Designing a minibinder against a response regulator

How can a small helical protein hold a surface where oily and charged side chains lie side by side? That is the problem posed by our target, a response regulator, whose site mixes leucines and a valine with acids, amides and an arginine. Covering hydrocarbon generally pays, while burying a polar group without a partner costs energy.

Target sequence: MMKILIVEDNPVNLELFQDLIELEGYEVVSAFTGHEAIEKAKREMPDIILMDIQLPEMDGWETTKILKKTPETRAIPIIALTAHAMEGDREKALDLGCDSYISKPINTRTFISDIKKVLSSSPAFDED

Starting binder: SERERFERLRAAADAEGGAYQLAMLADVLARRFVRVTGDPRDADAVALREAVEEMYRALEAGRPPSEELLERAERIVDRILARLQ

Folding the sequences together gives this model.
Amino acid sequence: MMKILIVEDNPVNLELFQDLIELEGYEVVSAFTGHEAIEKAKREMPDIILMDIQLPEMDGWETTKILKKTPETRAIPIIALTAHAMEGDREKALDLGCDSYISKPINTRTFISDIKKVLSSSPAFDED
Amino acid sequence: SERERFERLRAAADAEGGAYQLAMLADVLARRFVRVTGDPRDADAVALREAVEEMYRALEAGRPPSEELLERAERIVDRILARLQ
């Protein structure tokens, strides 16, 4: 069973994302902050992380950087959820090692297929 | 309850963020209904998915969903929730 970590500080959005993902038969773990996300990524070892970039205190870019530099978590694919029209966000996500990005506002018709595309690339177990 | 979730987001739908949240919830409810009934062509499920599509089109054009559209979606959701009990 695939496990998805959702990092989102808005509880309404988090619940809606969880509903959509659980309808696909995936397990969801949630985090409200970047610090919680790092802790749970290590403990839960999710198959993919959905990272809302706009987090309080430690933003999602900083959180992504930490996850990608940490040996235990750097192999976990990350999809960045970014604000629409922010110039350079795509390049920044790629520079930090994100596997994809999804522009907000979320379109539920493409949201799940975007996640499945990253999962179907079969993140190999590439840690030695 | 799902009814209370829908009413809360319905009340906030005059703001762009709330309207997107309402559209997401409506889509979740349509998908759950299809899962429970086993019928993706159920008239209420189809009507709700069409209303969701209209909401996304309005929002992508920079406009809030019309009051008529929101009222129509609410009536469909009321029927779906009654049928799930």

All structures and effects here are computed, and none rests on a binding measurement. Each variant is compared with the parent, the best design so far. Mutations are always in the binder, and the partners they touch belong to the target.

Problem: What follows from R5F, Q21R, L25N and R49Y? Binder Arg5, in helix 1, forms salt bridges with target Glu15 and Asp19. In helix 2, Gln21 touches Val12 and Leu16 and hydrogen-bonds to Asn13, while Leu25 rests on Leu16. Arg49 has no steady partner.

Solution: Predicted binding is far weaker, and no reliable pose emerges. Losing salt bridges while putting polar groups beside a leucine plausibly hurts twice.

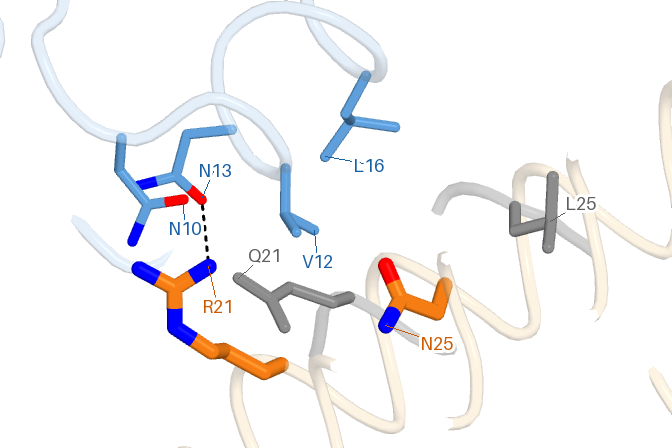
Q21R and L25N near target Asn10, Val12, Asn13 and Leu16, with old side chains gray, new ones orange and target residues blue. In every panel, a dashed line is a polar contact in that particular model; only those that persist from model to model count as bonds in the text.

Problem: How do R5I and E53R fare? Binder Arg5 pairs with target Glu15 and Asp19, and Glu53, in helix 3, with Arg109.

Solution: The pair is predicted to be very damaging, leaving the pose uncertain. Isoleucine cannot form salt bridges, and the new arginine may repel target Arg109.

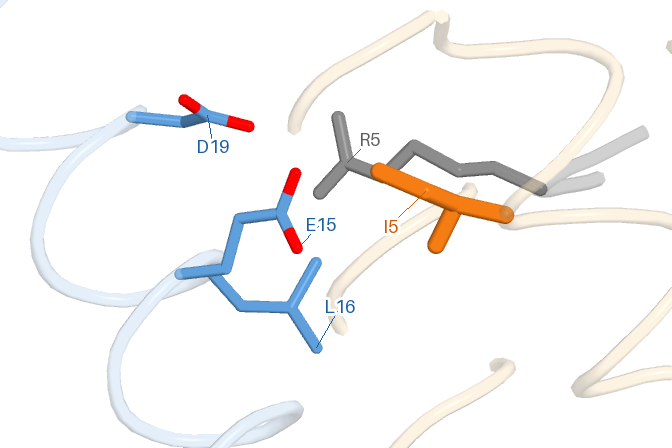
R5I near target Glu15, Leu16 and Asp19.

Problem: What about R5Y with V28I? Binder Arg5 meets the same acids, and Val28, in helix 2, lies against target Asp19 and Leu20.

Solution: This is computed to be unfavorable. Binder Tyr5 hydrogen-bonds to Glu15 and Ile28 additionally reaches Leu16, but these gains apparently cannot replace the salt bridges.

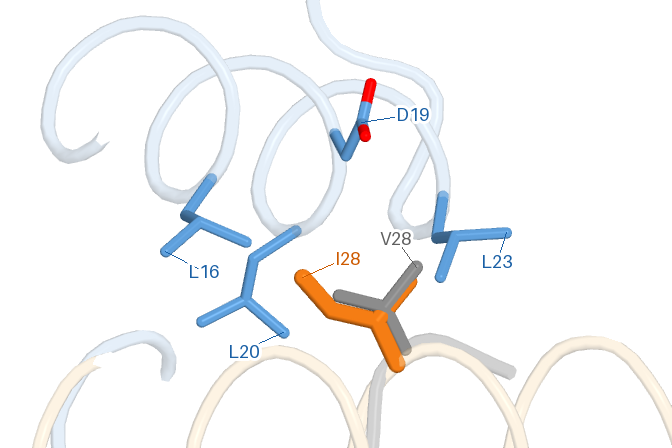
V28I near target Leu16, Asp19, Leu20 and Leu23.

Problem: How does helix 2 take Y20R, D27I and R31Q? Binder Tyr20 leans on target Pro105, Asp27 hydrogen-bonds to Thr108, and Arg31 grazes Leu20, Leu23, Glu24 and Thr108.

Solution: The set is predicted to be severely harmful, with no dependable placement. Losing a ring against proline and a partner for the threonine could both matter.

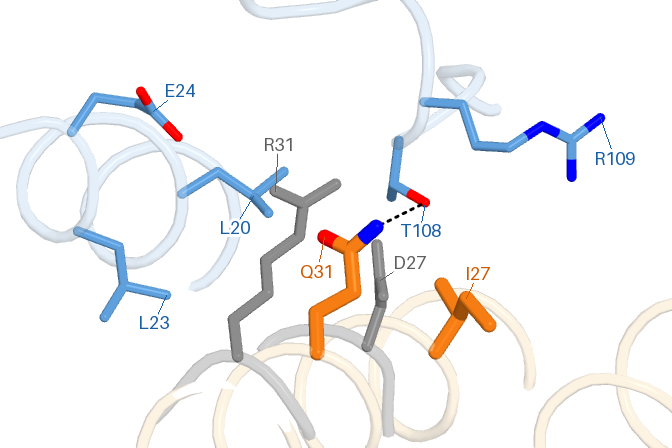
R31Q and D27I near target Leu20, Leu23, Glu24, Thr108 and Arg109.

Problem: What do R5D, L9I, L25Y and E60L do? Binder Arg5 holds the acids and Leu25 touches target Leu16, while Leu9 (helix 1) brushes Val12 and Glu60 (helix 3) brushes Asn107.

Solution: Predicted binding is much weaker, and the pose is unresolved. An aspartate facing target Glu15 and Asp19 probably turns attraction into repulsion.

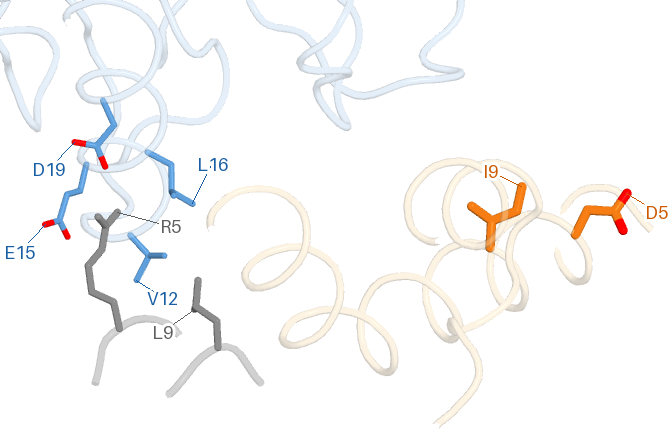
R5D and L9I, laid onto the parent's pose, near target Val12, Glu15, Leu16 and Asp19.

Problem: And R5L, L9Q, R35H and E60K? Binder Arg5, Leu9 and Glu60 sit as before. Arg35, in helix 2, touches target Leu23 and hydrogen-bonds to its backbone.

Solution: The combination is computed to be strongly unfavorable, and no convincing complex forms. Both replaced arginines supply polar bonds that shorter side chains may be unable to make.

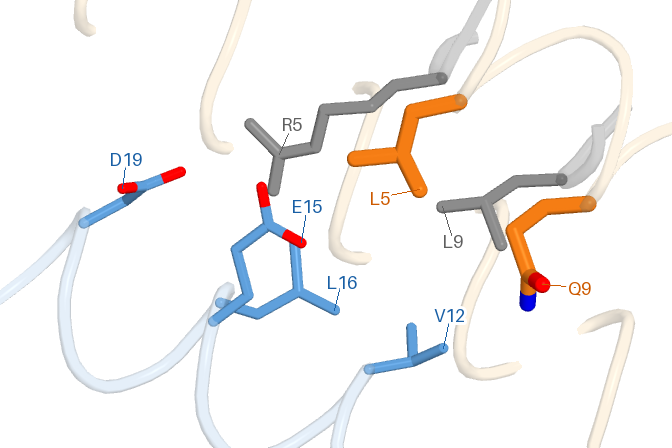
R5L and L9Q near target Val12, Glu15, Leu16 and Asp19.

Problem: Where do L9S, R35H and E53T lead? Binder Leu9 skims target Val12, Arg35 bonds to the Leu23 backbone, and Glu53 pairs with Arg109.

Solution: Predicted binding is weaker. Binder Ser9 has no steady contact, His35 touches Leu23 without the hydrogen bond, and Thr53 hydrogen-bonds to Arg109, whose salt bridge passes to binder Asp27. Binder Gln21 also loses Val12, Asn13 and Leu16, so the cost may be spread widely.

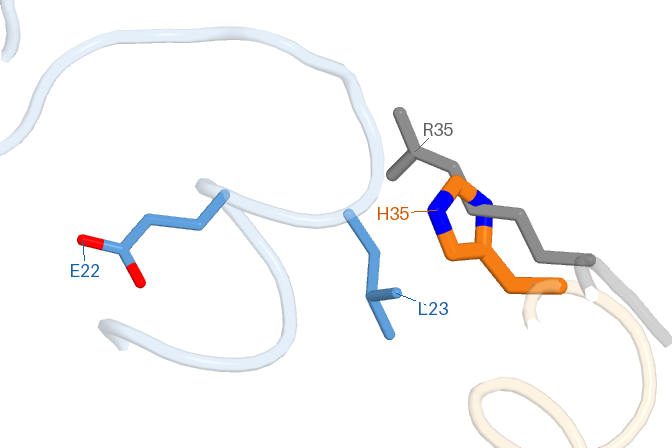
R35H near target Glu22 and Leu23.

Problem: What comes of R5Y, L9Q, Q21D and E53I? Binder Arg5 and Glu53 make salt bridges, Leu9 grazes target Val12, and Gln21 meets Val12, Asn13 and Leu16.

Solution: They are predicted to be highly damaging, and the binder finds no trustworthy position. Removing salt bridges while placing a charge beside hydrocarbon is a likely cause.

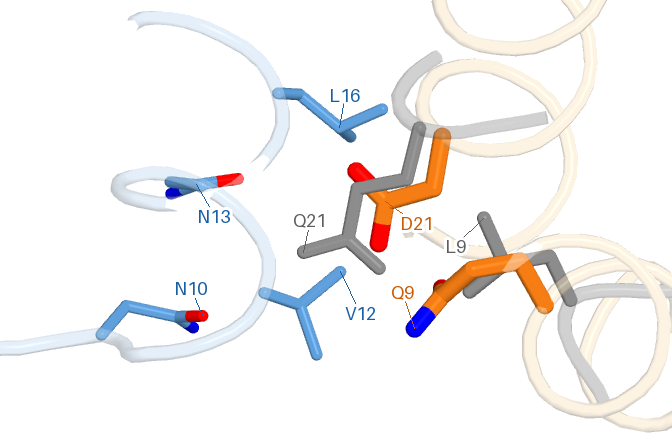
Q21D and L9Q, laid onto the parent's pose, near target Asn10, Val12, Asn13 and Leu16.

Problem: How do E16Q, Y20H and L70E fare? Binder Tyr20 touches target Pro105, while Glu16 (helix 1) and Leu70 (helix 4) have no steady partners.

Solution: The set is predicted to be advantageous and becomes the parent. Binder Gln16 hydrogen-bonds to Asn10, His20 keeps a ring on Pro105, and Glu70 makes no lasting contact. Binder Gln21 trades Leu16 for a bond to Asn10, while Arg8 and Leu9 engage Glu15. These added contacts may explain the gain, though no single mutation can be credited.

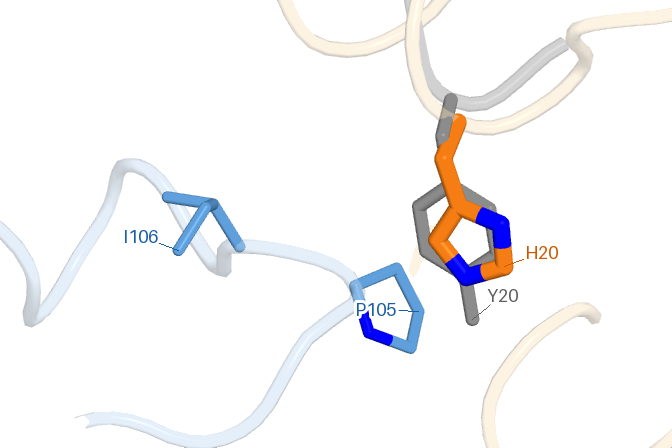
Y20H near target Pro105 and Ile106.

Problem: What about L25T and Y56Q? Binder Leu25 covers target Leu16. Tyr56, in helix 3, lies against Asn107 and hydrogen-bonds to Thr108, including its backbone.

Solution: Predicted binding becomes far weaker, with no settled pose. The smaller, more polar replacements probably fill neither space well.

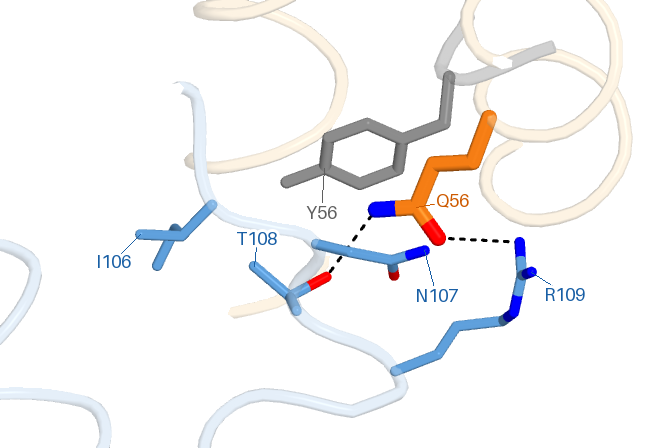
Y56Q near target Ile106, Asn107, Thr108 and Arg109.

Problem: What follows from R8Y, A12G, L25K and R31G? In helix 1, binder Arg8 pairs with target Glu15 and Ala12 skims Val12. Leu25 touches Leu16, and Arg31 now bonds to the Thr108 backbone.

Solution: This is computed to be very unfavorable. Binder Tyr8 and Gly12 have no steady partners, Lys25 and Gly31 make only glancing contact, and even the unchanged Arg5 loses its salt bridges. The glycines may also loosen the helices.

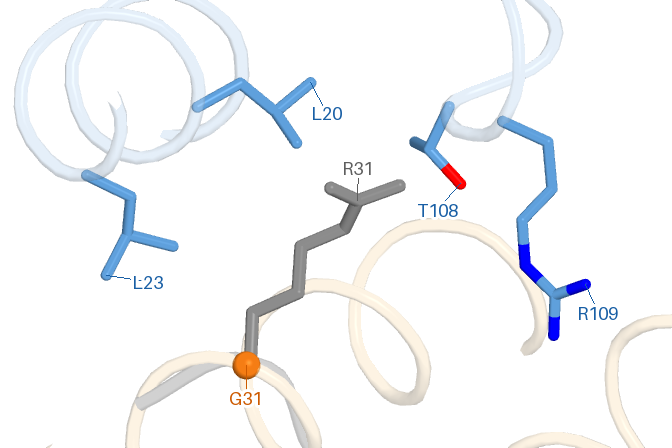
R31G near target Leu20, Leu23, Thr108 and Arg109.

Problem: How do L9F, A12M, L25I and E53K perform? Binder Leu9 touches target Glu15 and Leu25 touches Leu16, while Ala12 grazes Val12 and Glu53, in this parent, only grazes Arg109.

Solution: They are predicted to be very harmful. Binder Phe9 spreads over Glu15, Leu16 and Asp19, and Met12 reaches Val12, but Ile25 hardly meets Leu16 and Lys53 lies against the like-charged Arg109. The bonds to target Asn10 disappear, suggesting that added bulk displaces useful contacts.

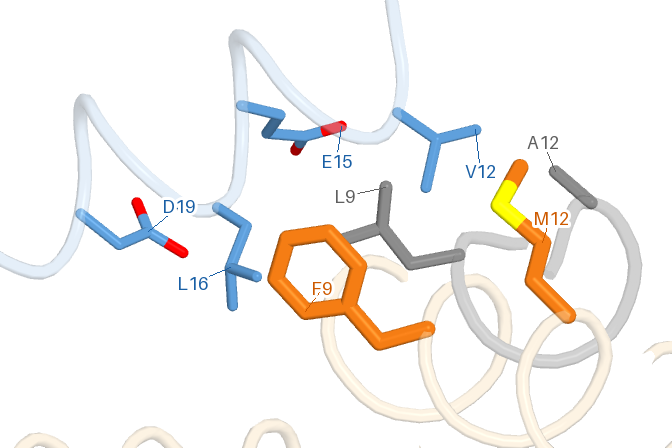
L9F and A12M near target Val12, Glu15, Leu16 and Asp19.

Problem: What do Q21Y and A82D bring? Binder Gln21 hydrogen-bonds to target Asn10 and Asn13 and touches Val12. Ala82, in helix 4, has no steady partner.

Solution: Predicted binding is stronger, and both mutations are carried forward. Binder Tyr21 covers Val12, Asn13 and Leu16 and still bonds to Asn13, while Asp82 makes no regular contact. A ring with a polar tip plausibly suits this mixed patch, though it is not tested alone.

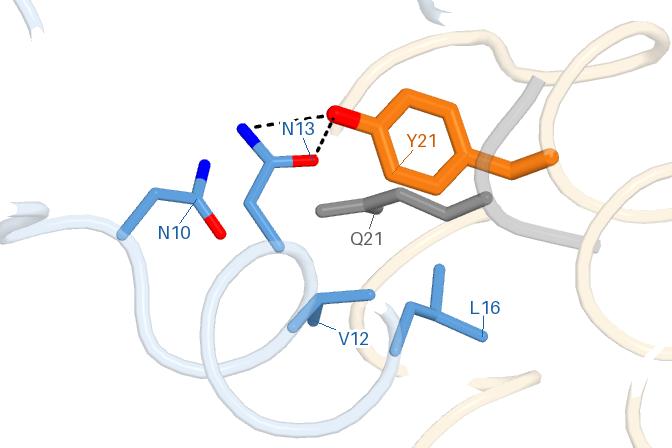
Q21Y near target Asn10, Val12, Asn13 and Leu16.

Problem: What about F6Y, L25M, R32Y and A43E? Binder Leu25 touches target Leu16, and Arg32, in helix 2, pairs with Asp19 and touches Leu23. Phe6 (helix 1) and Ala43 (helix 3) lack steady partners.

Solution: The variant is computed to be favorable and becomes the parent. Binder Met25 keeps Leu16, Tyr32 keeps Leu23 without the salt bridge, and Tyr6 and Glu43 remain unpartnered. Binder Leu9 gains Leu16 and Gln16 gains Val12, so better nonpolar fit may contribute, but the contacts leave the cause open.

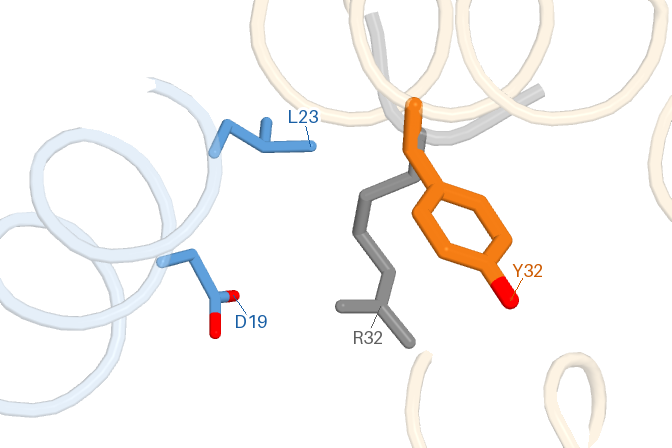
R32Y near target Asp19 and Leu23.

Problem: Where do Q16E, Y21E and Y32R lead? Binder Gln16 meets target Asn10 and Val12, Tyr21 meets Val12, Asn13 and Leu16, and Tyr32 rests on Leu23.

Solution: The change is predicted to be severely damaging. Binder Glu16 still bonds to Asn10 and Arg32 regains the Asp19 salt bridge, but Glu21 keeps only Val12, and Leu9 loses Val12 and Leu16. Uncovering that oily patch probably outweighs the restored charge pair.

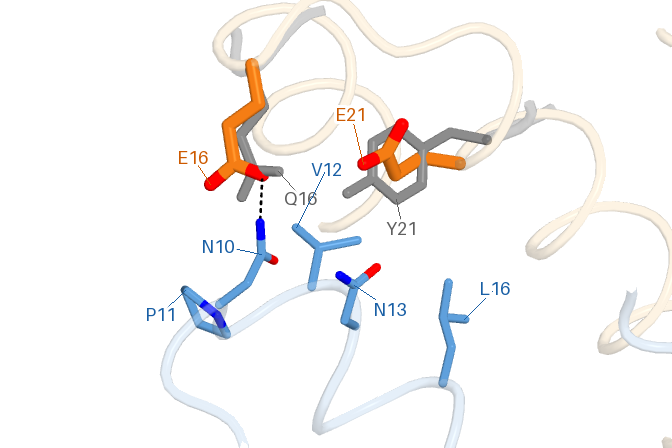
Y21E and Q16E near target Asn10, Pro11, Val12, Asn13 and Leu16.

Problem: How do R5K, L9N and Y56S fare? Binder Arg5 pairs with target Glu15 and Asp19, Leu9 covers Val12, Glu15 and Leu16, and Tyr56 touches Asn107 and Arg109 while bonding to Thr108.

Solution: Predicted binding is much weaker. Binder Lys5 preserves the salt bridges, whereas Asn9 only hydrogen-bonds to Glu15 and Ser56 only to Arg109. Lost packing and the lost Thr108 bonds are the likelier causes.

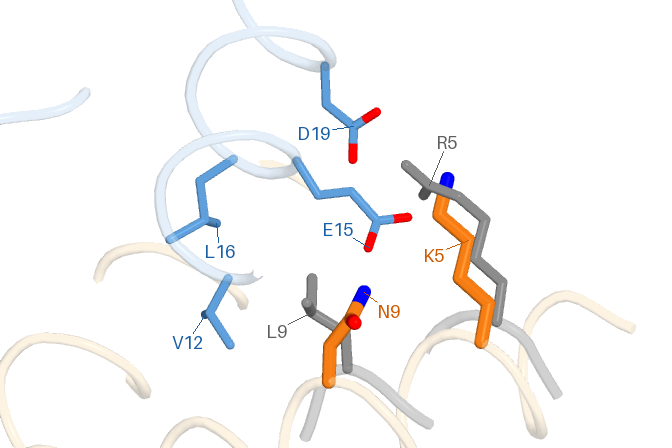
R5K and L9N near target Val12, Glu15, Leu16 and Asp19.

Problem: What results from L9F, R31N and E53D? Binder Leu9 covers target Val12, Glu15 and Leu16, Arg31 bonds to the Thr108 backbone, and Glu53 pairs with Arg109.

Solution: The set is computed to be strongly unfavorable. Binder Phe9 and Asp53 keep those partners, but Asn31 merely brushes Leu23. Binder Tyr21 and Met25 lose Leu16, perhaps crowded out by the phenylalanine, and Asp27 replaces Glu60 in pairing with Arg109.

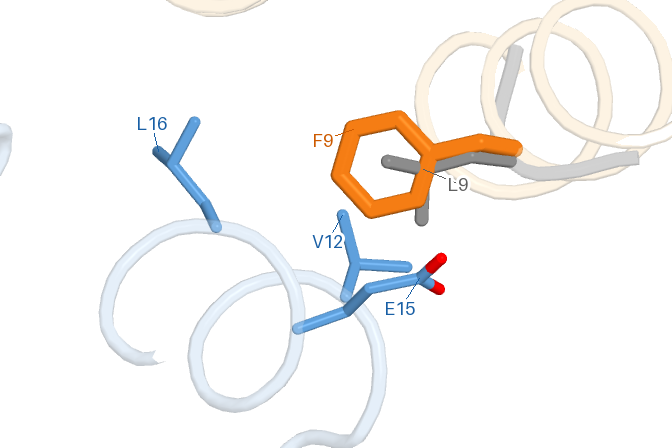
L9F near target Val12, Glu15 and Leu16.

The best design carries F6Y, E16Q, Y20H, Q21Y, L25M, R32Y, A43E, L70E and A82D. Its predicted binding is far stronger than that of the starting binder, and its interface is modelled with confidence.

Final binder: SERERYERLRAAADAQGGAHYLAMMADVLARYFVRVTGDPRDEDAVALREAVEEMYRALEAGRPPSEELEERAERIVDRILDRLQ

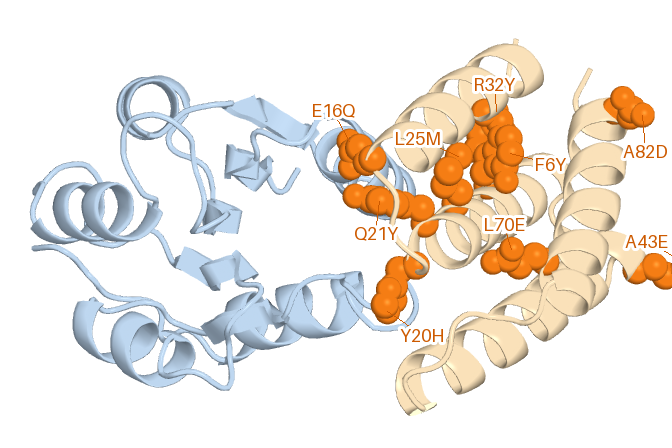
The final complex, with the target pale blue, the binder pale orange and side chains that differ from the start as orange spheres.

What, then, does this target want? Since mutations always arrive in groups, each preference is an inference. The predictions favor covering target Val12, Leu16 and Leu20 with binder Leu9, Tyr21, Met24, Met25 and Val28, with the tyrosine also bonding to Asn13 and binder Gln16 to Asn10. They favor positive charges at binder positions 5 and 8 for the acidic Glu15 and Asp19 patch, and acids at 53 and 60 for Arg109. Around target Thr108 they favor hydrogen bonds from binder Asp27, Arg31 and Tyr56. At the edges, a ring at binder position 20 suits Pro105, while Tyr32 and Arg35 suit Leu23.

The predictions argue against like charges facing each other, charged or small polar groups over target Leu16, extra bulk at binder position 9, and shortening the side chains that reach Thr108.